How can a small helical protein cover a surface that is both greasy and charged? This site on the regulatory protein BlaI, from Porphyromonadaceae, is largely helical, with leucines and aromatic rings lying among glutamates and arginines. A binder has to shield the nonpolar parts from water without stranding a charge where it has no partner.

Target sequence: MIQLTEQEEEIMRLVWSVKEPFTVRDVLWKLPTPQLPYTTLASIVKNIESKGYLSSVLNGKTREYKVLISRNQYMKASIRRLVQNYFQGSYSNLVQQFAQEEYLSPKELQELIDLIEEGKK

Starting binder, a 68-residue minibinder: DEELDRLRKKLAKAFREQAKRTLKKSKSKAAKKYVSFLYELAKLFASLIGDKELLKEVKEDAAEAEAQ

Folding the sequences together gives this model.
């Protein structure tokens, strides 16, 4: 999975909140003020599509997009990448340290384990 | 779903607190590496649940930790 830039991630968070199919203009209406110019937003959305996160079709003169990678899929892949980068994929030490801390309940720890290990089994 | 996002917010806060505690205990390379990992997790969770205030606070804490 190709990583998103910080700006692309911010735009993609808005994308995950709109109904499919969506247009660049639907995302534009969700932007905080001051809004990006339409053409800048369109370029960002095109780059996100080129990275495999979106697909699109022309409907008349309007390009309509669908999401290929959900927010949860992106979160799981990002967590896996962080564990690989910082621990060479060693989840056991990470889980042990979180289990030692009082700030994580058993439910919260299990949620993290599920997010990290879902695709490995 | 809103229940999962509440849990993810608590996890982001927990990662942030553990990073602070780890750095108080040690300034070693291994400790700093673990702290950076925890702040990256906290930023990821805060960003993807859309909690802009928490994200800003985590980014500030991460920058402060890097200066140490």

All structures and binding effects here are computed, not measured, and may be mistaken. Each variant makes one or more swaps in the binder and is compared with the template, the best design so far.

Can I order D5->S without worrying about losing binding?

Result: Yes, binding is predicted to hold steady. In the binder's first helix, D5 forms a salt bridge with the target's R71, whereas serine finds no lasting partner. The bridge appears dispensable, perhaps because water competes for both charges. The template is unchanged.

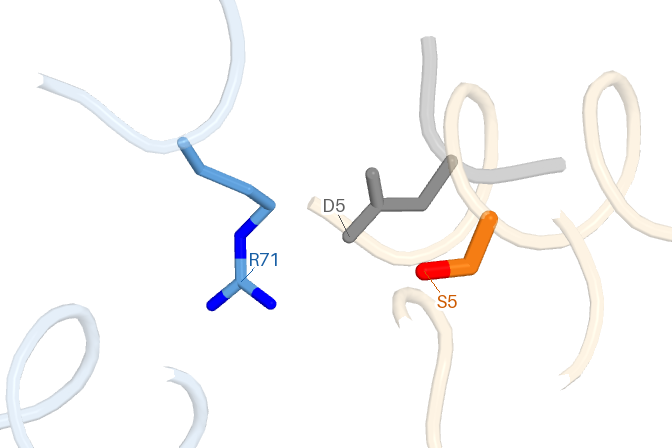
D5->S near the target's R71, with the old side chain gray, the new one orange and target residues blue. Each close-up shows one of several predicted models, with close polar atoms joined by dashes; the text follows the consensus of the predictions, so the two can differ.

Suppose L44->F is introduced: what happens to binding?

Result: Predicted binding falls sharply. L44, in the binder's second helix, rests against the target's S78. With phenylalanine, no reliable arrangement of the complex emerges. A rigid ring may be too bulky for this spot, and leucine stays.

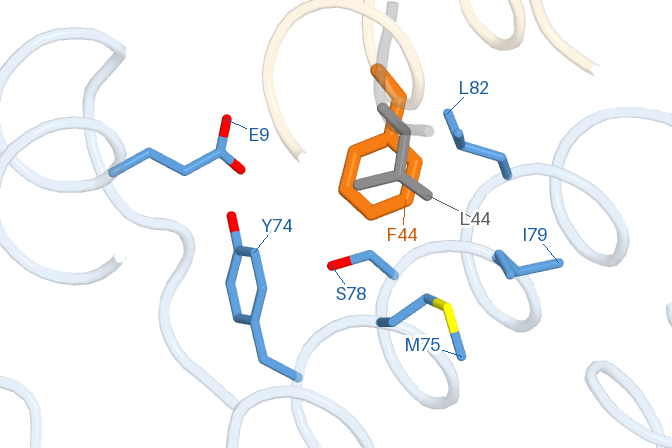
L44->F with the target's M75, S78, I79 and L82.

Does R8->N reduce the binder's affinity for the target?

Result: No, predicted affinity seems steady. The first-helix R8 hydrogen-bonds to the target's N72, lies against M75 and pairs with E111, but it also sits near the positive R71. Asparagine only grazes R71 and M75. Lost attraction and relieved repulsion may cancel, and the template keeps R8.

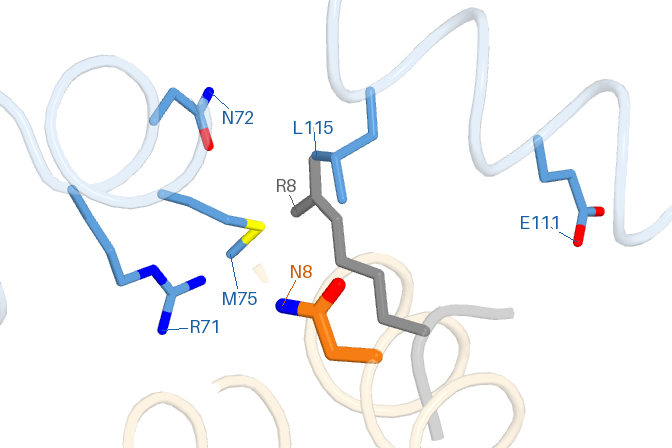
R8->N with the target's R71, N72, M75 and E111.

Would the S47->P variant be preferred over the template for engaging the target?

Result: No, the template is predicted to bind better. The second-helix S47 hydrogen-bonds to the target's E9, while proline holds no steady contact. Proline lacks both the hydroxyl and the backbone NH that a helix uses, so it may disturb the local shape too. Serine stays.

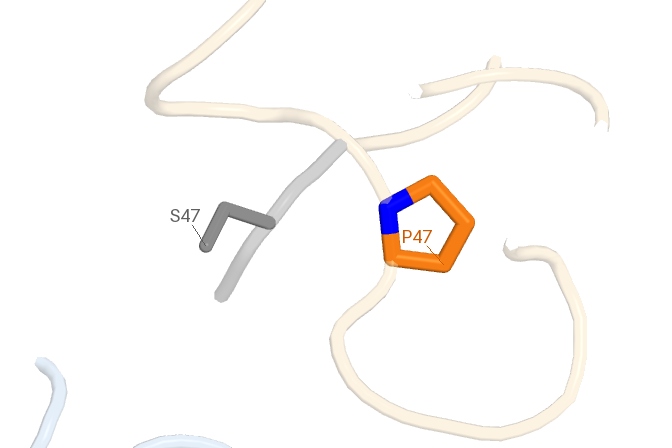
S47->P, with the old binder laid onto the new pose and no target residue close enough to draw.

Can I order K10->W/L44->F without worrying about losing binding?

Result: No, binding is expected to drop steeply. Tryptophan removes the first-helix lysine's salt bridge to the target's E108, phenylalanine again replaces the leucine facing S78, and the complex cannot be placed with confidence. L44->F does comparable damage alone, so this says little about tryptophan. Neither swap is kept.

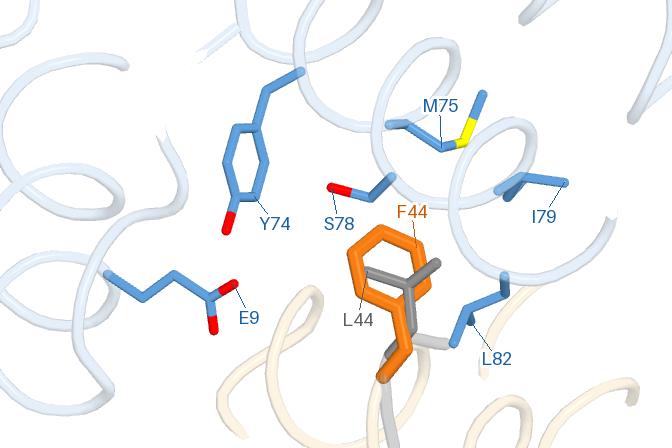
The L44->F swap of this pair, with the target's M75, S78, I79 and L82.

Suppose F15->Y is introduced: what happens to binding?

Result: Predicted binding increases. F15, in the first helix, nestles against the target's F98 and L112, while tyrosine only brushes L112. Elsewhere, the binder's Q18 and K33 gain hydrogen bonds to the target's backbone at Y103 and Y86, respectively. The benefit may come from this resettling, since the new ring itself touches less. This variant becomes the template.

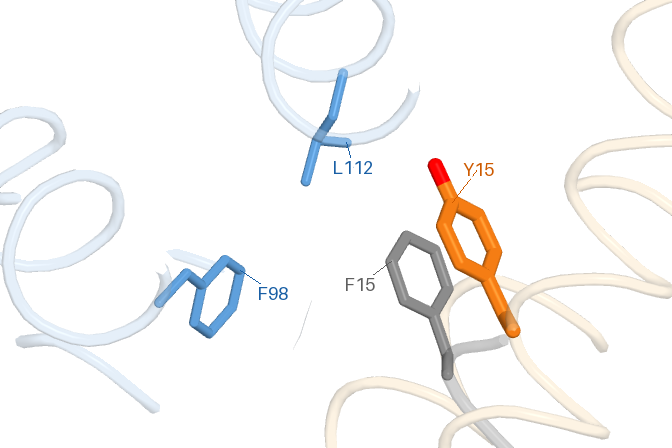
F15->Y with the target's F98 and L112.

Does L41->K reduce the binder's affinity for the target?

Result: Yes, predicted affinity decreases greatly. The second-helix L41 lies against the target's L82, and with lysine there is no dependable model of the complex. Burying a charge among nonpolar side chains is costly, which is the likely reason. Leucine stays.

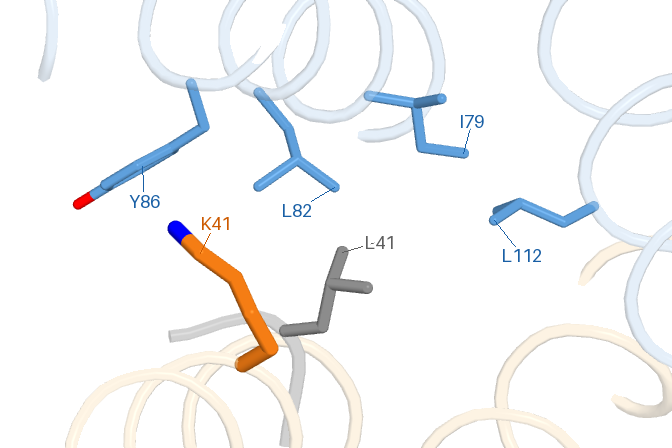
L41->K with the target's I79, L82, Y86 and L112.

Would the L11->Q variant be preferred over the template for engaging the target?

Result: Yes, it is predicted to bind better. In the template, the first-helix L11 just skims the target's E111, and glutamine has no steady contact here. The binder's Y34 now reaches the target's L112, and its S36 hydrogen-bonds to Y86. A polar residue may suit the acidic neighborhood, but local contacts do not explain the gain. Q11 joins the template.

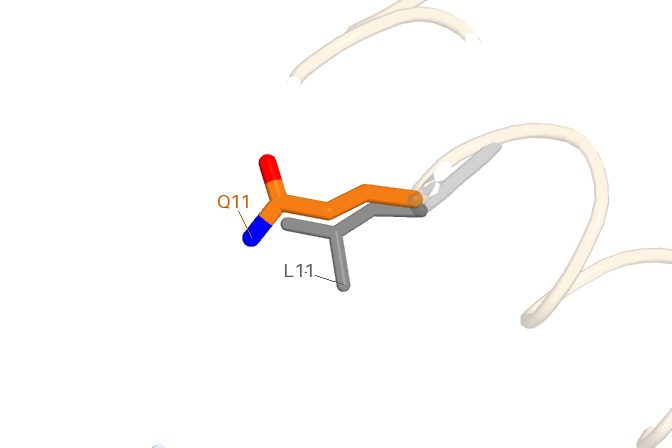
L11->Q, with the old binder laid onto the new pose and no target residue near enough to show.

Can I order R8->V/F45->V without worrying about losing binding?

Result: No, a large loss of binding is predicted. The binder's R8 and its second-helix F45 both lean on the target's M75, and F45 also covers I79. The double valine variant yields no trustworthy pose. Since R8 tolerates asparagine, losing the ring is the likelier cause, though neither swap is tested alone. Both are dropped.

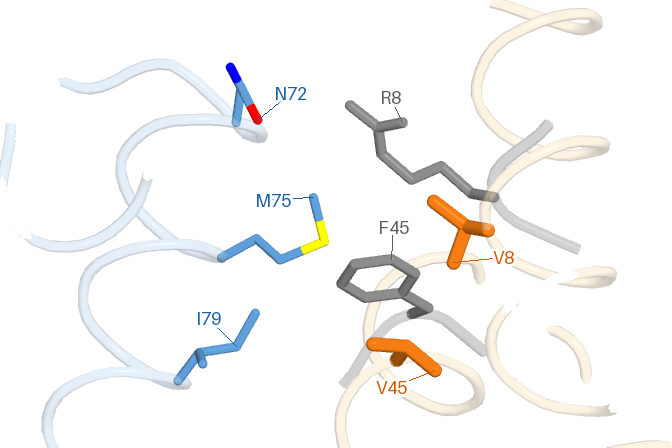
R8->V/F45->V with the target's N72, M75 and I79.

Suppose Q18->V/L38->E is introduced: what happens to binding?

Result: Computed binding increases. In the first helix, Q18 touches the target's E108, whereas valine meets the nonpolar L104, plausibly a good match. In the second, L38 has no steady partner, and glutamate lightly touches the target's F98, Y103 and L104. The binder's Y34 also trades the target's L112 for F87 and Q97. The credit cannot be divided, and both swaps enter the template.

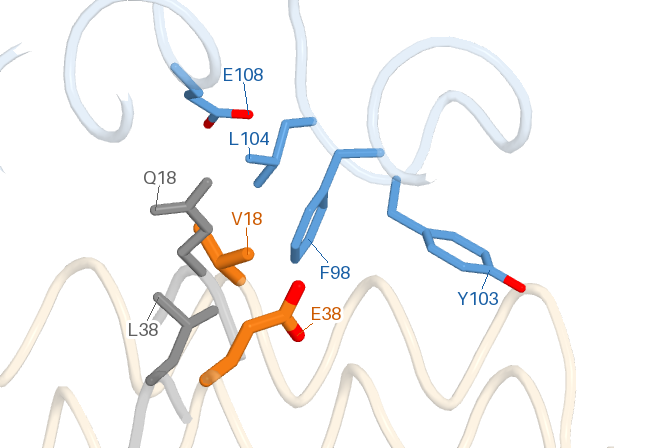
Q18->V/L38->E with the target's F98, Y103, L104 and E108.

Does R21->N/S47->N reduce the binder's affinity for the target?

Result: Yes, predicted affinity seems to decrease. The first-helix R21 bonds to the backbone of the target's Y103 and pairs with E108, and the shorter, neutral asparagine does neither. At binder position 47, asparagine keeps serine's bonds to the target's E9 and R13 and adds a side-chain bond to R13. That points toward the lost arginine without proving it. The template stands.

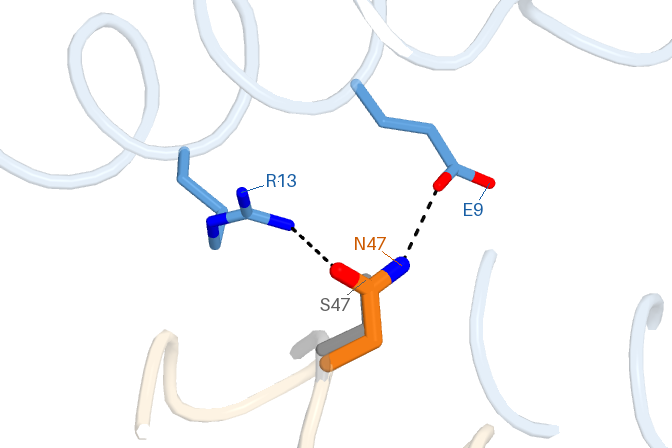
The S47->N swap of this pair, with the target's E9 and R13.

Would the K33->I/F37->I variant be preferred over the template for engaging the target?

Result: No, the template is predicted to bind far better. In the second helix, K33 lies along the target's Y86 and F87 and bonds to the Y86 backbone. F37 fills a nonpolar patch that includes the target's L82, V83, Y86, F87, L94 and F98. With isoleucines, the binder finds no convincing placement. A smaller side chain probably underfills that patch, though the loss of K33 may contribute. Neither swap is kept.

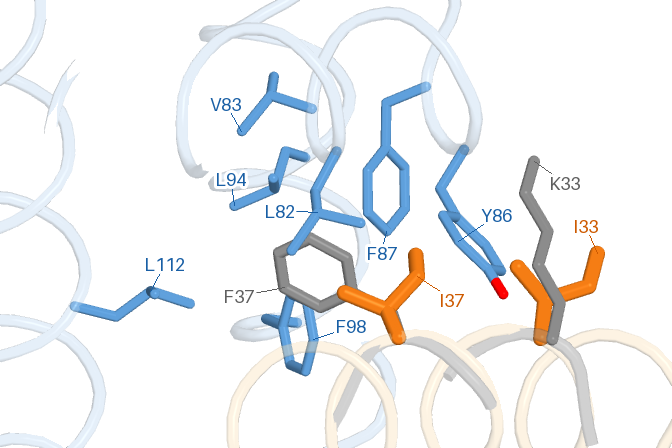
K33->I/F37->I laid onto the earlier design's pose, with the target's L82, V83, Y86, F87, L94 and F98.

Can I order R8->Q/F37->V without worrying about losing binding?

Result: No, modelled binding drops severely. At binder position 8, glutamine exchanges arginine's contacts with the target's N72 and M75 for a hydrogen bond to R71. At position 37, valine still reaches the target's Y86, F87 and L94 but loses L82, V83, F98 and L112. Both variants that shrink F37 fare badly, suggesting that the ring matters, although each carries a second swap. The template is retained.

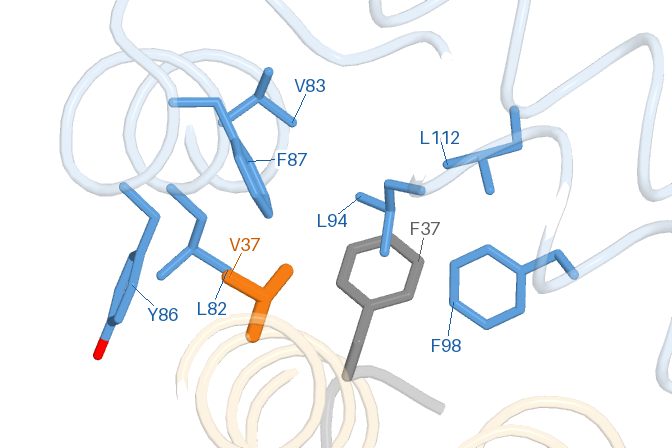
The F37->V swap of this pair, with the target's L82, V83, Y86, F87, L94, F98 and L112.

Suppose L44->I is introduced: what happens to binding?

Result: Predicted binding stays put. The binder's L44 now contacts the target's S78 and I79, and isoleucine keeps both while adding L82. Set beside the phenylalanine result, this suggests room for a medium aliphatic side chain but not a ring. The template keeps leucine.

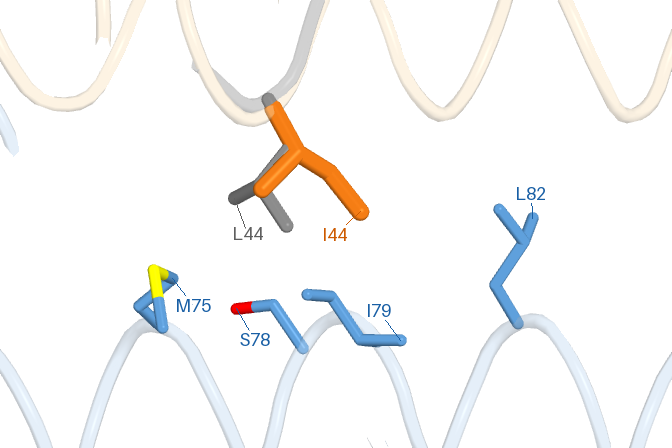
L44->I with the target's M75, S78, I79 and L82.

Does Y15->I/S36->M reduce the binder's affinity for the target?

Result: No, predicted affinity seems to increase. Where the binder's Y15 only brushes the target's L112, isoleucine fits against both F98 and L112. In the second helix, methionine gives up serine's hydrogen bond to the target's Y86 but still lies against it. The whole binder shifts: its R21 lets go of the target's Y103 and E108, its L7 and K10 settle on E108, and its R8 pairs with E111. Nonpolar packing and the new position may both help, and the swaps enter the template together.

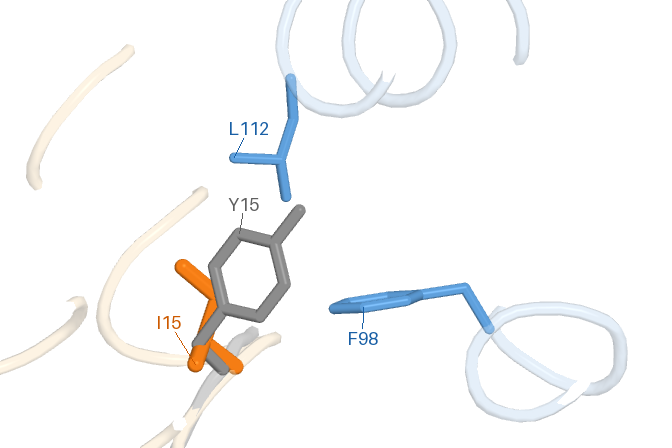
The Y15->I swap of this pair, with the old binder laid onto the new pose, beside the target's F98 and L112.

Would the L7->R variant be preferred over the template for engaging the target?

Result: No, the template is expected to bind better. The first-helix L7 rests on the target's E108. Arginine might seem a natural partner for glutamate, yet it makes no lasting contact, and the binder's Q11 loses touch with the target's L112. Leucine's packing appears more useful than a charge that goes unpaired, so it stays.

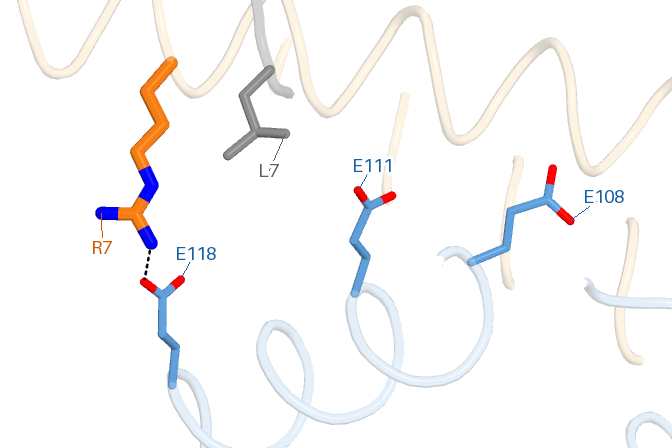
L7->R with the target's E108, E111 and E118.

The best design overall carries L11->Q/F15->I/Q18->V/S36->M/L38->E. It is predicted to bind far better than the start, with a confidently modelled interface.

Final binder: DEELDRLRKKQAKAIREVAKRTLKKSKSKAAKKYVMFEYELAKLFASLIGDKELLKEVKEDAAEAEAQ

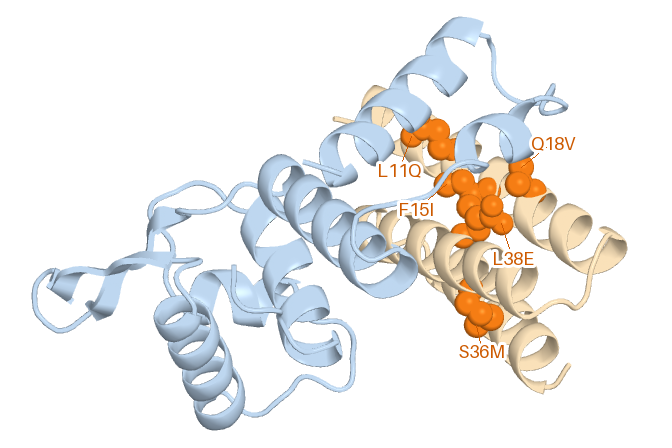
The whole final complex, with the target pale blue, the binder pale orange and the side chains that differ from the start as orange spheres.

What does this target want? The predictions favor a nonpolar face on the binder's second helix: an aromatic ring at 37 against the target's L82, V83, Y86, F87 and L94, leucine at 41, leucine or isoleucine at 44, and probably a large ring at 45 over the target's M75 and I79. The binder's Y34 and L48 extend this face, though neither is varied.

On the first helix, the predictions favor leucine at 7 and glutamine at 11, which in the final model hydrogen-bonds to the target's E111 and the E108 backbone. Compact nonpolar residues at 15 and 18 sit against the target's F98, though both arrive in paired swaps. The binder's salt bridges from D5 and R8 look negotiable, while position 47 seems to suit a hydrogen-bond donor for the target's E9. The predictions argue against a charge at 41, a ring at 44, proline at 47, arginine at 7 and, less certainly, smaller side chains at 37 or 45.